# Changing a nanobody against sporulation protein YabP

Target, sporulation protein YabP: MDNRLESVTLISEIKLNDRKKVSLSGLKKLVSFDPEEFVMDTNLGPLVLKGSNLEIVKLDIIDGNLQIKGKINSLVYLDGKDSKKDNGILAKLFK

Starting nanobody (both chains numbered sequentially): QVQLQESGGGLVQAGGSLRLSCAASERTSDIYAFGWFRQGPGKEREFAAAIISSGDRTYYADSVKGRFTISRDNDKNTVYLQMNSLKPDDTAVYYCAAKEFATVYGGKLQPGKTYWGQGTQVTVSS

Folding the sequences together gives this model.
Amino acid sequence: MDNRLESVTLISEIKLNDRKKVSLSGLKKLVSFDPEEFVMDTNLGPLVLKGSNLEIVKLDIIDGNLQIKGKINSLVYLDGKDSKKDNGILAKLFK
Amino acid sequence: QVQLQESGGGLVQAGGSLRLSCAASERTSDIYAFGWFRQGPGKEREFAAAIISSGDRTYYADSVKGRFTISRDNDKNTVYLQMNSLKPDDTAVYYCAAKEFATVYGGKLQPGKTYWGQGTQVTVSS
Repeated sequence: MDNRLESVTLISEIKLNDRKKVSLSGLKKLVSFDPEEFVMDTNLGPLVLKGSNLEIVKLDIIDGNLQIKGKINSLVYLDGKDSKKDNGILAKLFK
Repeated sequence: QVQLQESGGGLVQAGGSLRLSCAASERTSDIYAFGWFRQGPGKEREFAAAIISSGDRTYYADSVKGRFTISRDNDKNTVYLQMNSLKPDDTAVYYCAAKEFATVYGGKLQPGKTYWGQGTQVTVSS
């Protein structure tokens, strides 16, 4: 069994350039998006990006790559440990 | 199109338990998350619990944490809300909700849709 193949298919990386561009891998599917918030299903769990004037630059679902430009304010995984933050995001998700 | 139907509501004494069910009528492979919301008399609808449909992650409002448990049965596409140690303040109409993944429609990428059930009344008497 080749452990390198399993590691490559499970790698999730996030690159943030100048707080203006995010490139990420390990995207399983996009859930929701608007100019202020992206909700993403990733290999490492739900990920929420907040900002302003957010736009998709590139989306490759097959390879699991996503590039977003705009003003980046935060990137947060929803772990279930911080109920105050998670609940606000989840309530808005179902809006 | 997903249709959601809640059941299991009713009248219960404080300290009691109820189990709500939410049955999805069809096609749940496009559903990212299920949630339970509630709206008490004279109050706005508020978040209670959620479960990610493809994983085991669950989330709870502070007001119900430790007393309510959300779970699902993948074979039936049914979501449950087990409500224990009920209080009069838990009296509300409980709504099931489902959130789709983003989808392509008409050649355009669109954010996932949200579907709501009709609601089931839970009344907790002292």

All structures and binding outcomes here are computed predictions, untested by experiment.

## Mutant 1

Problem: The binder takes Y to F at position 32, F to R at 101 and Q to S at 110. Is predicted binding stronger, weaker or unchanged?

Solution: Far weaker, with no reliable pose. In the starting design, binder Y32 and F101 both lie against target V31 and D41. Replacing the F101 ring with a positive charge beside target K29 may hurt, but no change is isolated.

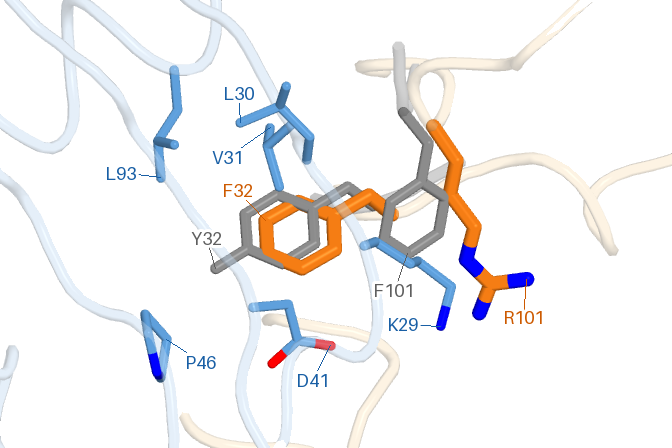
Y to F at 32 and F to R at 101 near target K29, V31 and D41, with old side chains gray, new ones orange and target residues blue. These views use one predicted model apiece and draw its polar contacts as dashes; only those that persist from model to model count as bonds in the text.

## Mutant 2

Problem: Would T to S at position 114 make predicted binding worse or better?

Solution: Better, and this becomes the incumbent, the best design so far. Serine keeps threonine's contact with target F94 and adds hydrogen bonds to the backbone of F94 and K95. Binder W116 also bonds to the F94 backbone. Shedding a methyl group may let the target's tail settle closer.

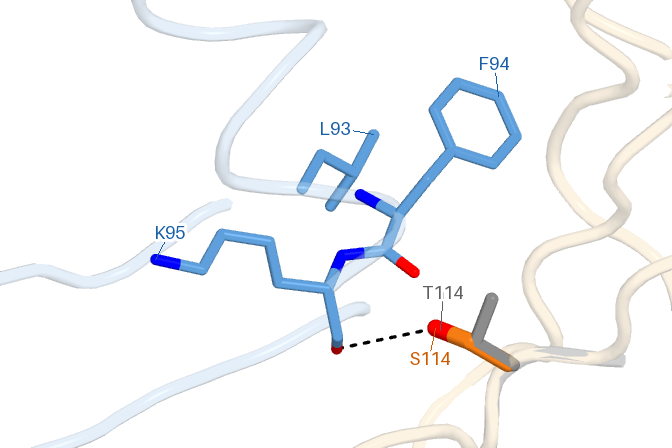
T to S at 114 beside target L93, F94 and K95.

## Mutant 3

Problem: Does G to N at position 35 improve the predicted fit?

Solution: No, it worsens greatly, and no dependable complex emerges. Binder G35, in CDR1, only grazes target F94. Having no side chain, it probably leaves room for that ring.

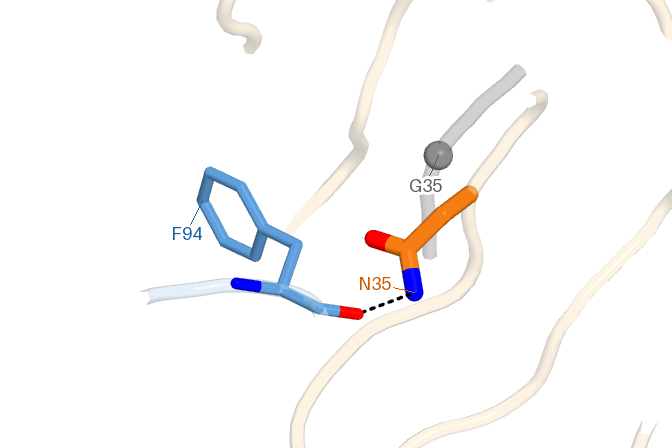
G to N at 35 beside target F94.

## Mutant 4

Problem: Does G to F at position 35 make a better predicted binder?

Solution: No, a far worse one, again without a trustworthy pose. A nonpolar ring fares as poorly as an amide beside target F94, suggesting that the problem is space.

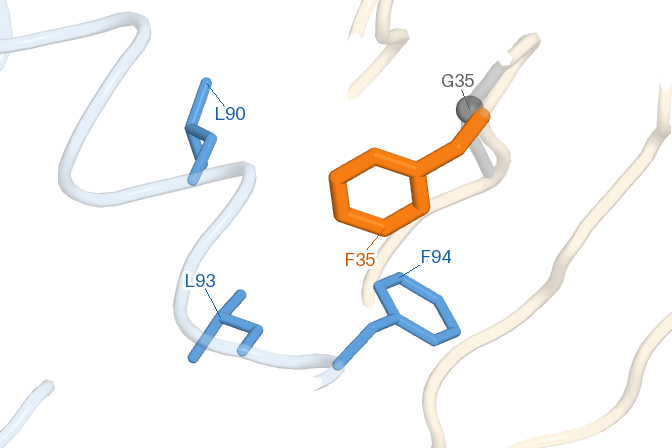
G to F at 35 near target L90, L93 and F94.

## Mutant 5

Problem: Combine S to N at position 54, K to E at 99 and F to R at 101. Is predicted binding stronger, weaker or unchanged?

Solution: Far weaker, with the binder's placement uncertain. In the incumbent, S54 hydrogen-bonds to target D41, while K99 rests on target V31, L93 and F94 and bonds to the L93 backbone. Glutamate cannot donate that bond, though the other changes, including the loss of binder F101, may share the blame.

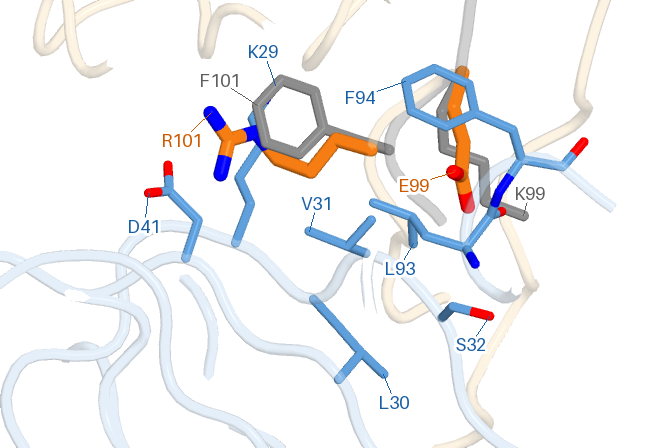
K to E at 99 and F to R at 101, overlaid on the incumbent's pose near target K29, V31, L93 and F94.

## Mutant 6

Problem: Would A to D at position 102 worsen or improve predicted binding?

Solution: Worsen it greatly, leaving no credible pose. Binder A102, in CDR3, pairs backbone to backbone with target L30 and V31 and nestles against them. Aspartate probably brings charge into a snug, nonpolar spot.

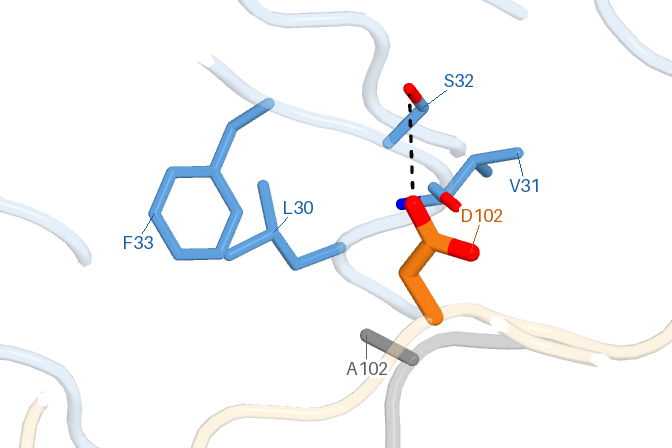
A to D at 102 beside target L30, V31 and F33.

## Mutant 7

Problem: Do S to Y at position 54, A to I at 98 and P to Y at 111 improve the predicted fit?

Solution: No, it worsens. Binder Y54 trades serine's hydrogen bond to target D41 for contact with L44, G45 and P46, which binder R57 no longer touches. Positions 98 and 111 keep their contacts. The lost bond may matter, and a new salt bridge from binder D30 to target K29 does not rescue the mutant.

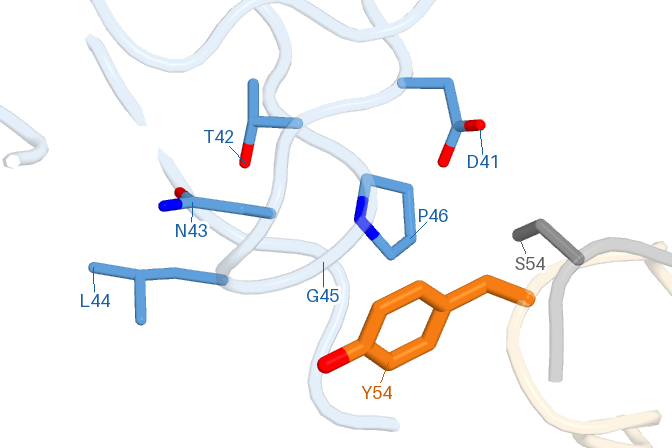
S to Y at 54 near target D41, L44, G45 and P46.

## Mutant 8

Problem: Do F to W at position 101, G to S at 112 and S to N at 114 make a better predicted binder?

Solution: No, a worse one. Binder W101 keeps target K29 and V31 but loses D41. S112 still bonds to the target V31 backbone, though without glycine's backbone-to-backbone pairing, and binder P111 leaves target F33. N114 preserves serine's contacts, so crowding along the target strand is a plausible cause.

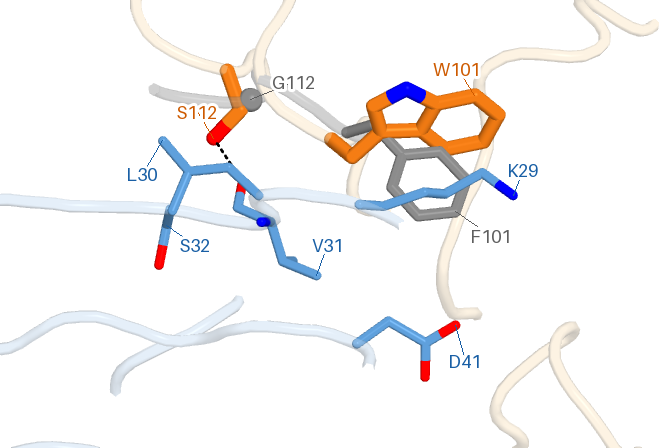
F to W at 101 and G to S at 112 near target K29, V31 and D41.

## Mutant 9

Problem: Combine F to E at position 101, L to F at 109 and P to G at 111. Is predicted binding stronger, weaker or unchanged?

Solution: Far weaker. Binder E101 gains a salt bridge to target K29 but gives up V31 and D41. F109 loses target L30, and G111 loses target F33. Binder A102 and G112 also lose backbone bonds to this strand, suggesting that a salt bridge cannot make up for a loosened CDR3.

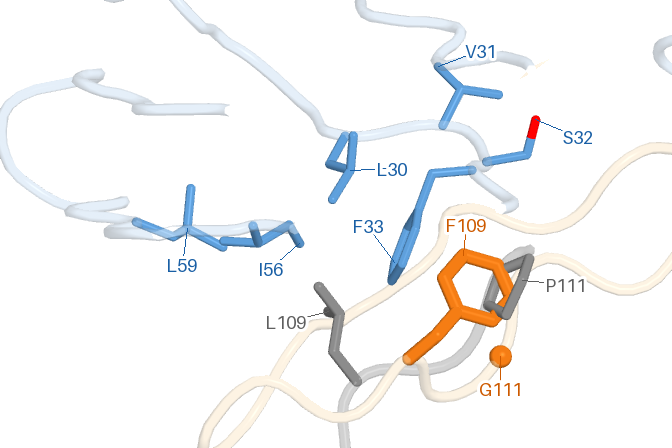
L to F at 109 and P to G at 111 near target L30 and F33.

## Mutant 10

Problem: Would S to D at position 29, F to E at 34 and P to R at 111 make predicted binding worse or better?

Solution: Better, and all are carried into the new incumbent. Binder R111 keeps proline's contact with target F33 and adds a hydrogen bond to its backbone, which proline cannot donate. Binder Y32 gains a bond to target D41, while K99 loses its bond to target L93. Positions 29 and 34 have little or no target contact, so arginine is a plausible but unproven source of the gain.

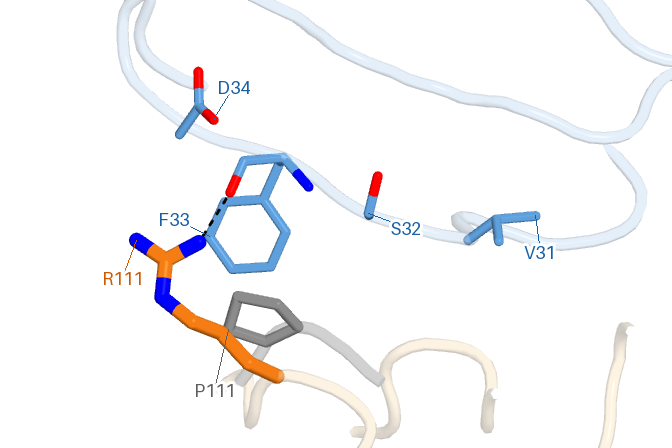
P to R at 111 beside target S32, F33 and D34.

## Mutant 11

Problem: Does Y to F at position 32 improve the predicted fit?

Solution: No, it is about the same, and tyrosine stays. Without the hydroxyl, the binder loses a hydrogen bond to target D41, but the ring gains contact with P46 and L93. These effects may roughly cancel.

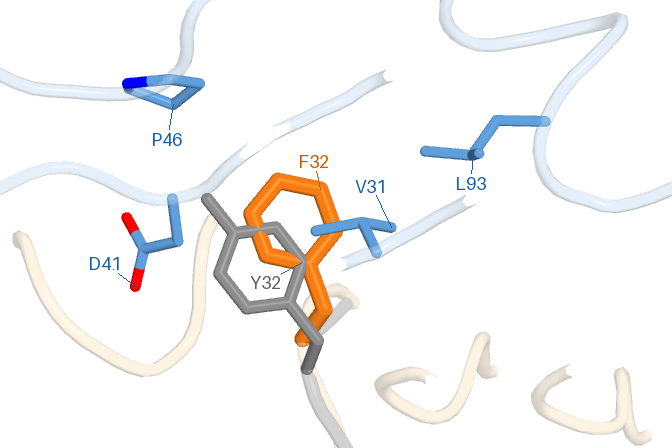
Y to F at 32 among target V31, D41, P46 and L93.

## Mutant 12

Problem: Do I to L at position 52, Y to P at 59 and S to K at 114 make a better predicted binder?

Solution: No, a far worse one. Binder Y59 bonds to the target L78 backbone and covers L78, G80 and L90, whereas proline reaches only L90. Binder L52 leaves target P46, and K114 loses the bond to the target F94 backbone. Losing CDR2's grip probably contributes.

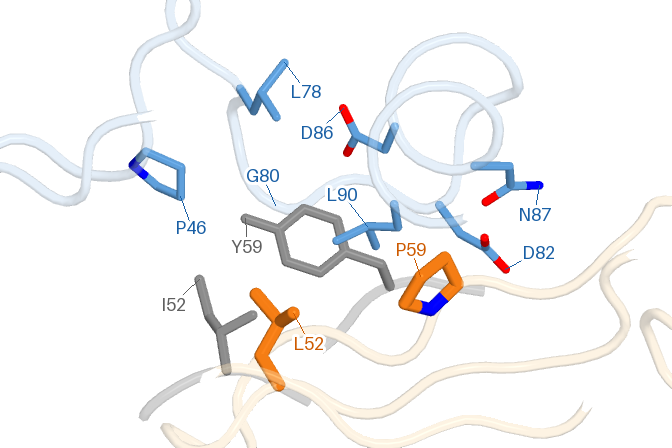
Y to P at 59 and I to L at 52 near target P46, L78, G80 and L90.

## Mutant 13

Problem: With G to L at position 35, is predicted binding stronger, weaker or unchanged?

Solution: Far weaker. Leucine touches target L90 and F94, but binder A33 loses F94 and binder F47 loses L90. The added bulk seems to push the target helix off its seat, consistent with the other changes at 35.

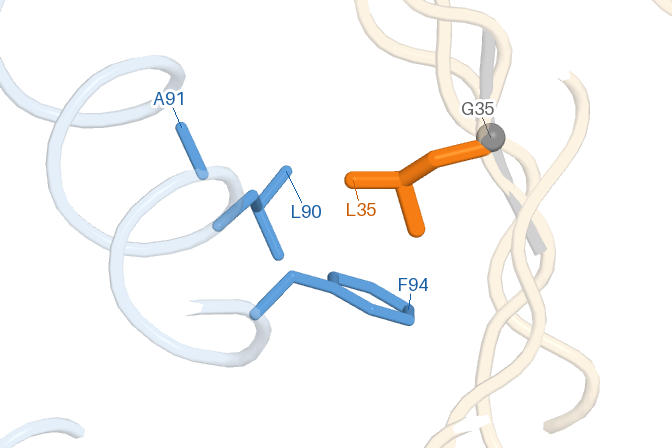
G to L at 35 beside target L90, A91 and F94.

## Mutant 14

Problem: Would Y to M at position 59, R to I at 111 and S to F at 114 worsen or improve predicted binding?

Solution: Worsen it greatly, with no convincing pose. The replaced binder residues hydrogen-bond to the target backbone at L78, F33 and F94/K95 respectively. None of the new side chains can donate such bonds, a likely shared cause.

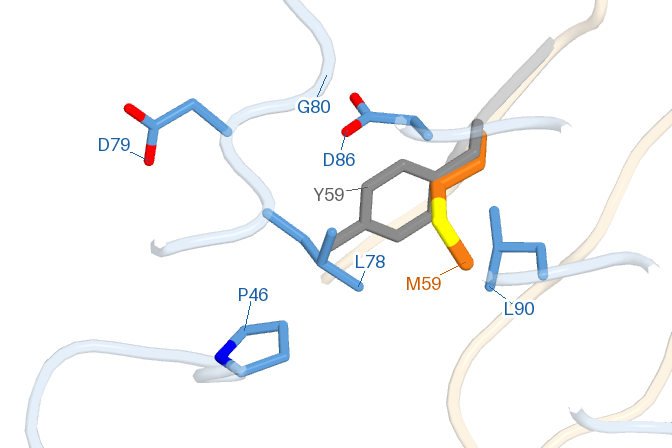
Y to M at 59, overlaid on the incumbent's pose near target L78, G80 and L90.

## Mutant 15

Problem: Do I to F at position 52, R to S at 111 and S to L at 114 improve the predicted fit?

Solution: No, it worsens greatly. Binder F52 extends from target P46 to L90 and L93, and S111 keeps the bond to the target F33 backbone while shifting its packing to S32. But L114 loses serine's hydrogen bonds, and binder W116 parts from target F94. A dislodged target tail may outweigh the extra packing.

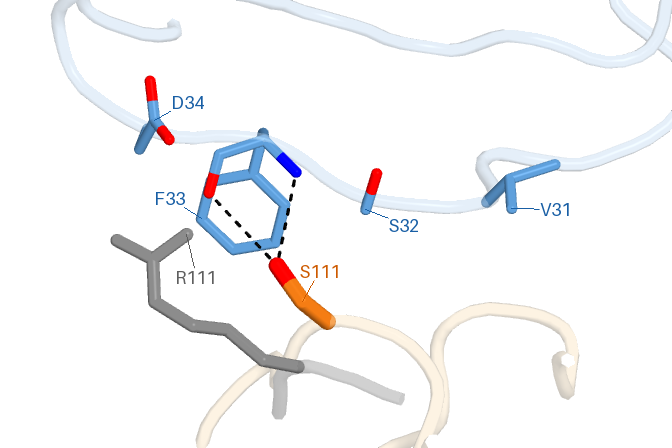
R to S at 111 beside target S32 and F33.

## Mutant 16

Problem: Does D to T at position 30 make a better predicted binder?

Solution: Yes, and it becomes the incumbent. Neither residue at this CDR1 position touches the target steadily. Binder A102 even loses target F33, and binder S114 its bond to target K95, so the contacts do not explain the gain.

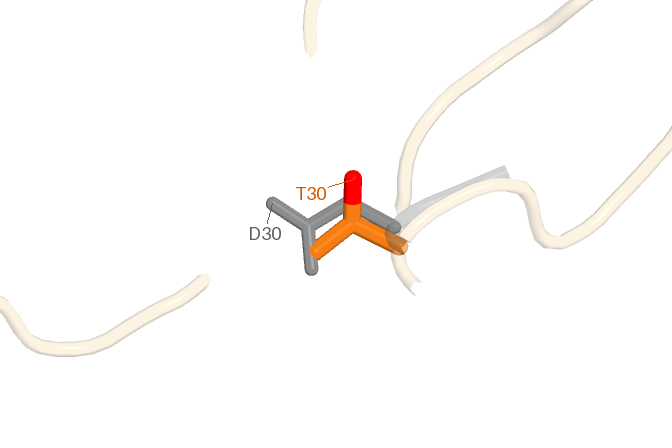
D to T at 30, with no target residue near enough to show.

## What YabP wants from a binder

The best design is mutant 16, predicted to bind far better than the start. It carries S to D at 29, D to T at 30, F to E at 34, P to R at 111 and T to S at 114.

Final sequence: QVQLQESGGGLVQAGGSLRLSCAASERTDTIYAEGWFRQGPGKEREFAAAIISSGDRTYYADSVKGRFTISRDNDKNTVYLQMNSLKPDDTAVYYCAAKEFATVYGGKLQRGKSYWGQGTQVTVSS

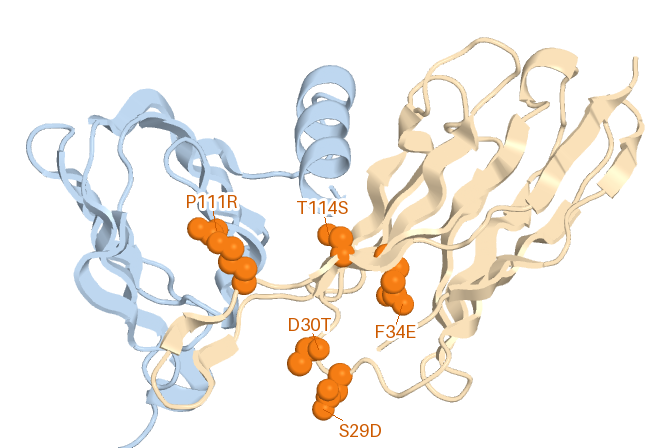
The final complex, with the target pale blue, the binder pale orange and changed side chains as orange spheres.

The predictions favor a roomy nonpolar cradle for target L90 and F94, lined by binder A33, F37, F47, A97 and W116. Glycine at 35 appears to keep it open, and the small polar S114 bonds to the target's tail.

Along target K29 to F33, they favor a close-fitting CDR3 with alanine at 102 and, on evidence from combined changes, F101, L109, G112 and a hydrogen-bond donor such as arginine at 111. Near target D41, either tyrosine or phenylalanine serves at binder position 32. Binder S54, I52 and Y59 hold target D41, P46 and L78 respectively, though none is tested alone.

The predictions disfavor bulk at 35, aspartate at 102 and, less certainly, charge at 101 or large side chains at 114. New contacts tend not to pay when they cost existing backbone bonds or displace the target helix.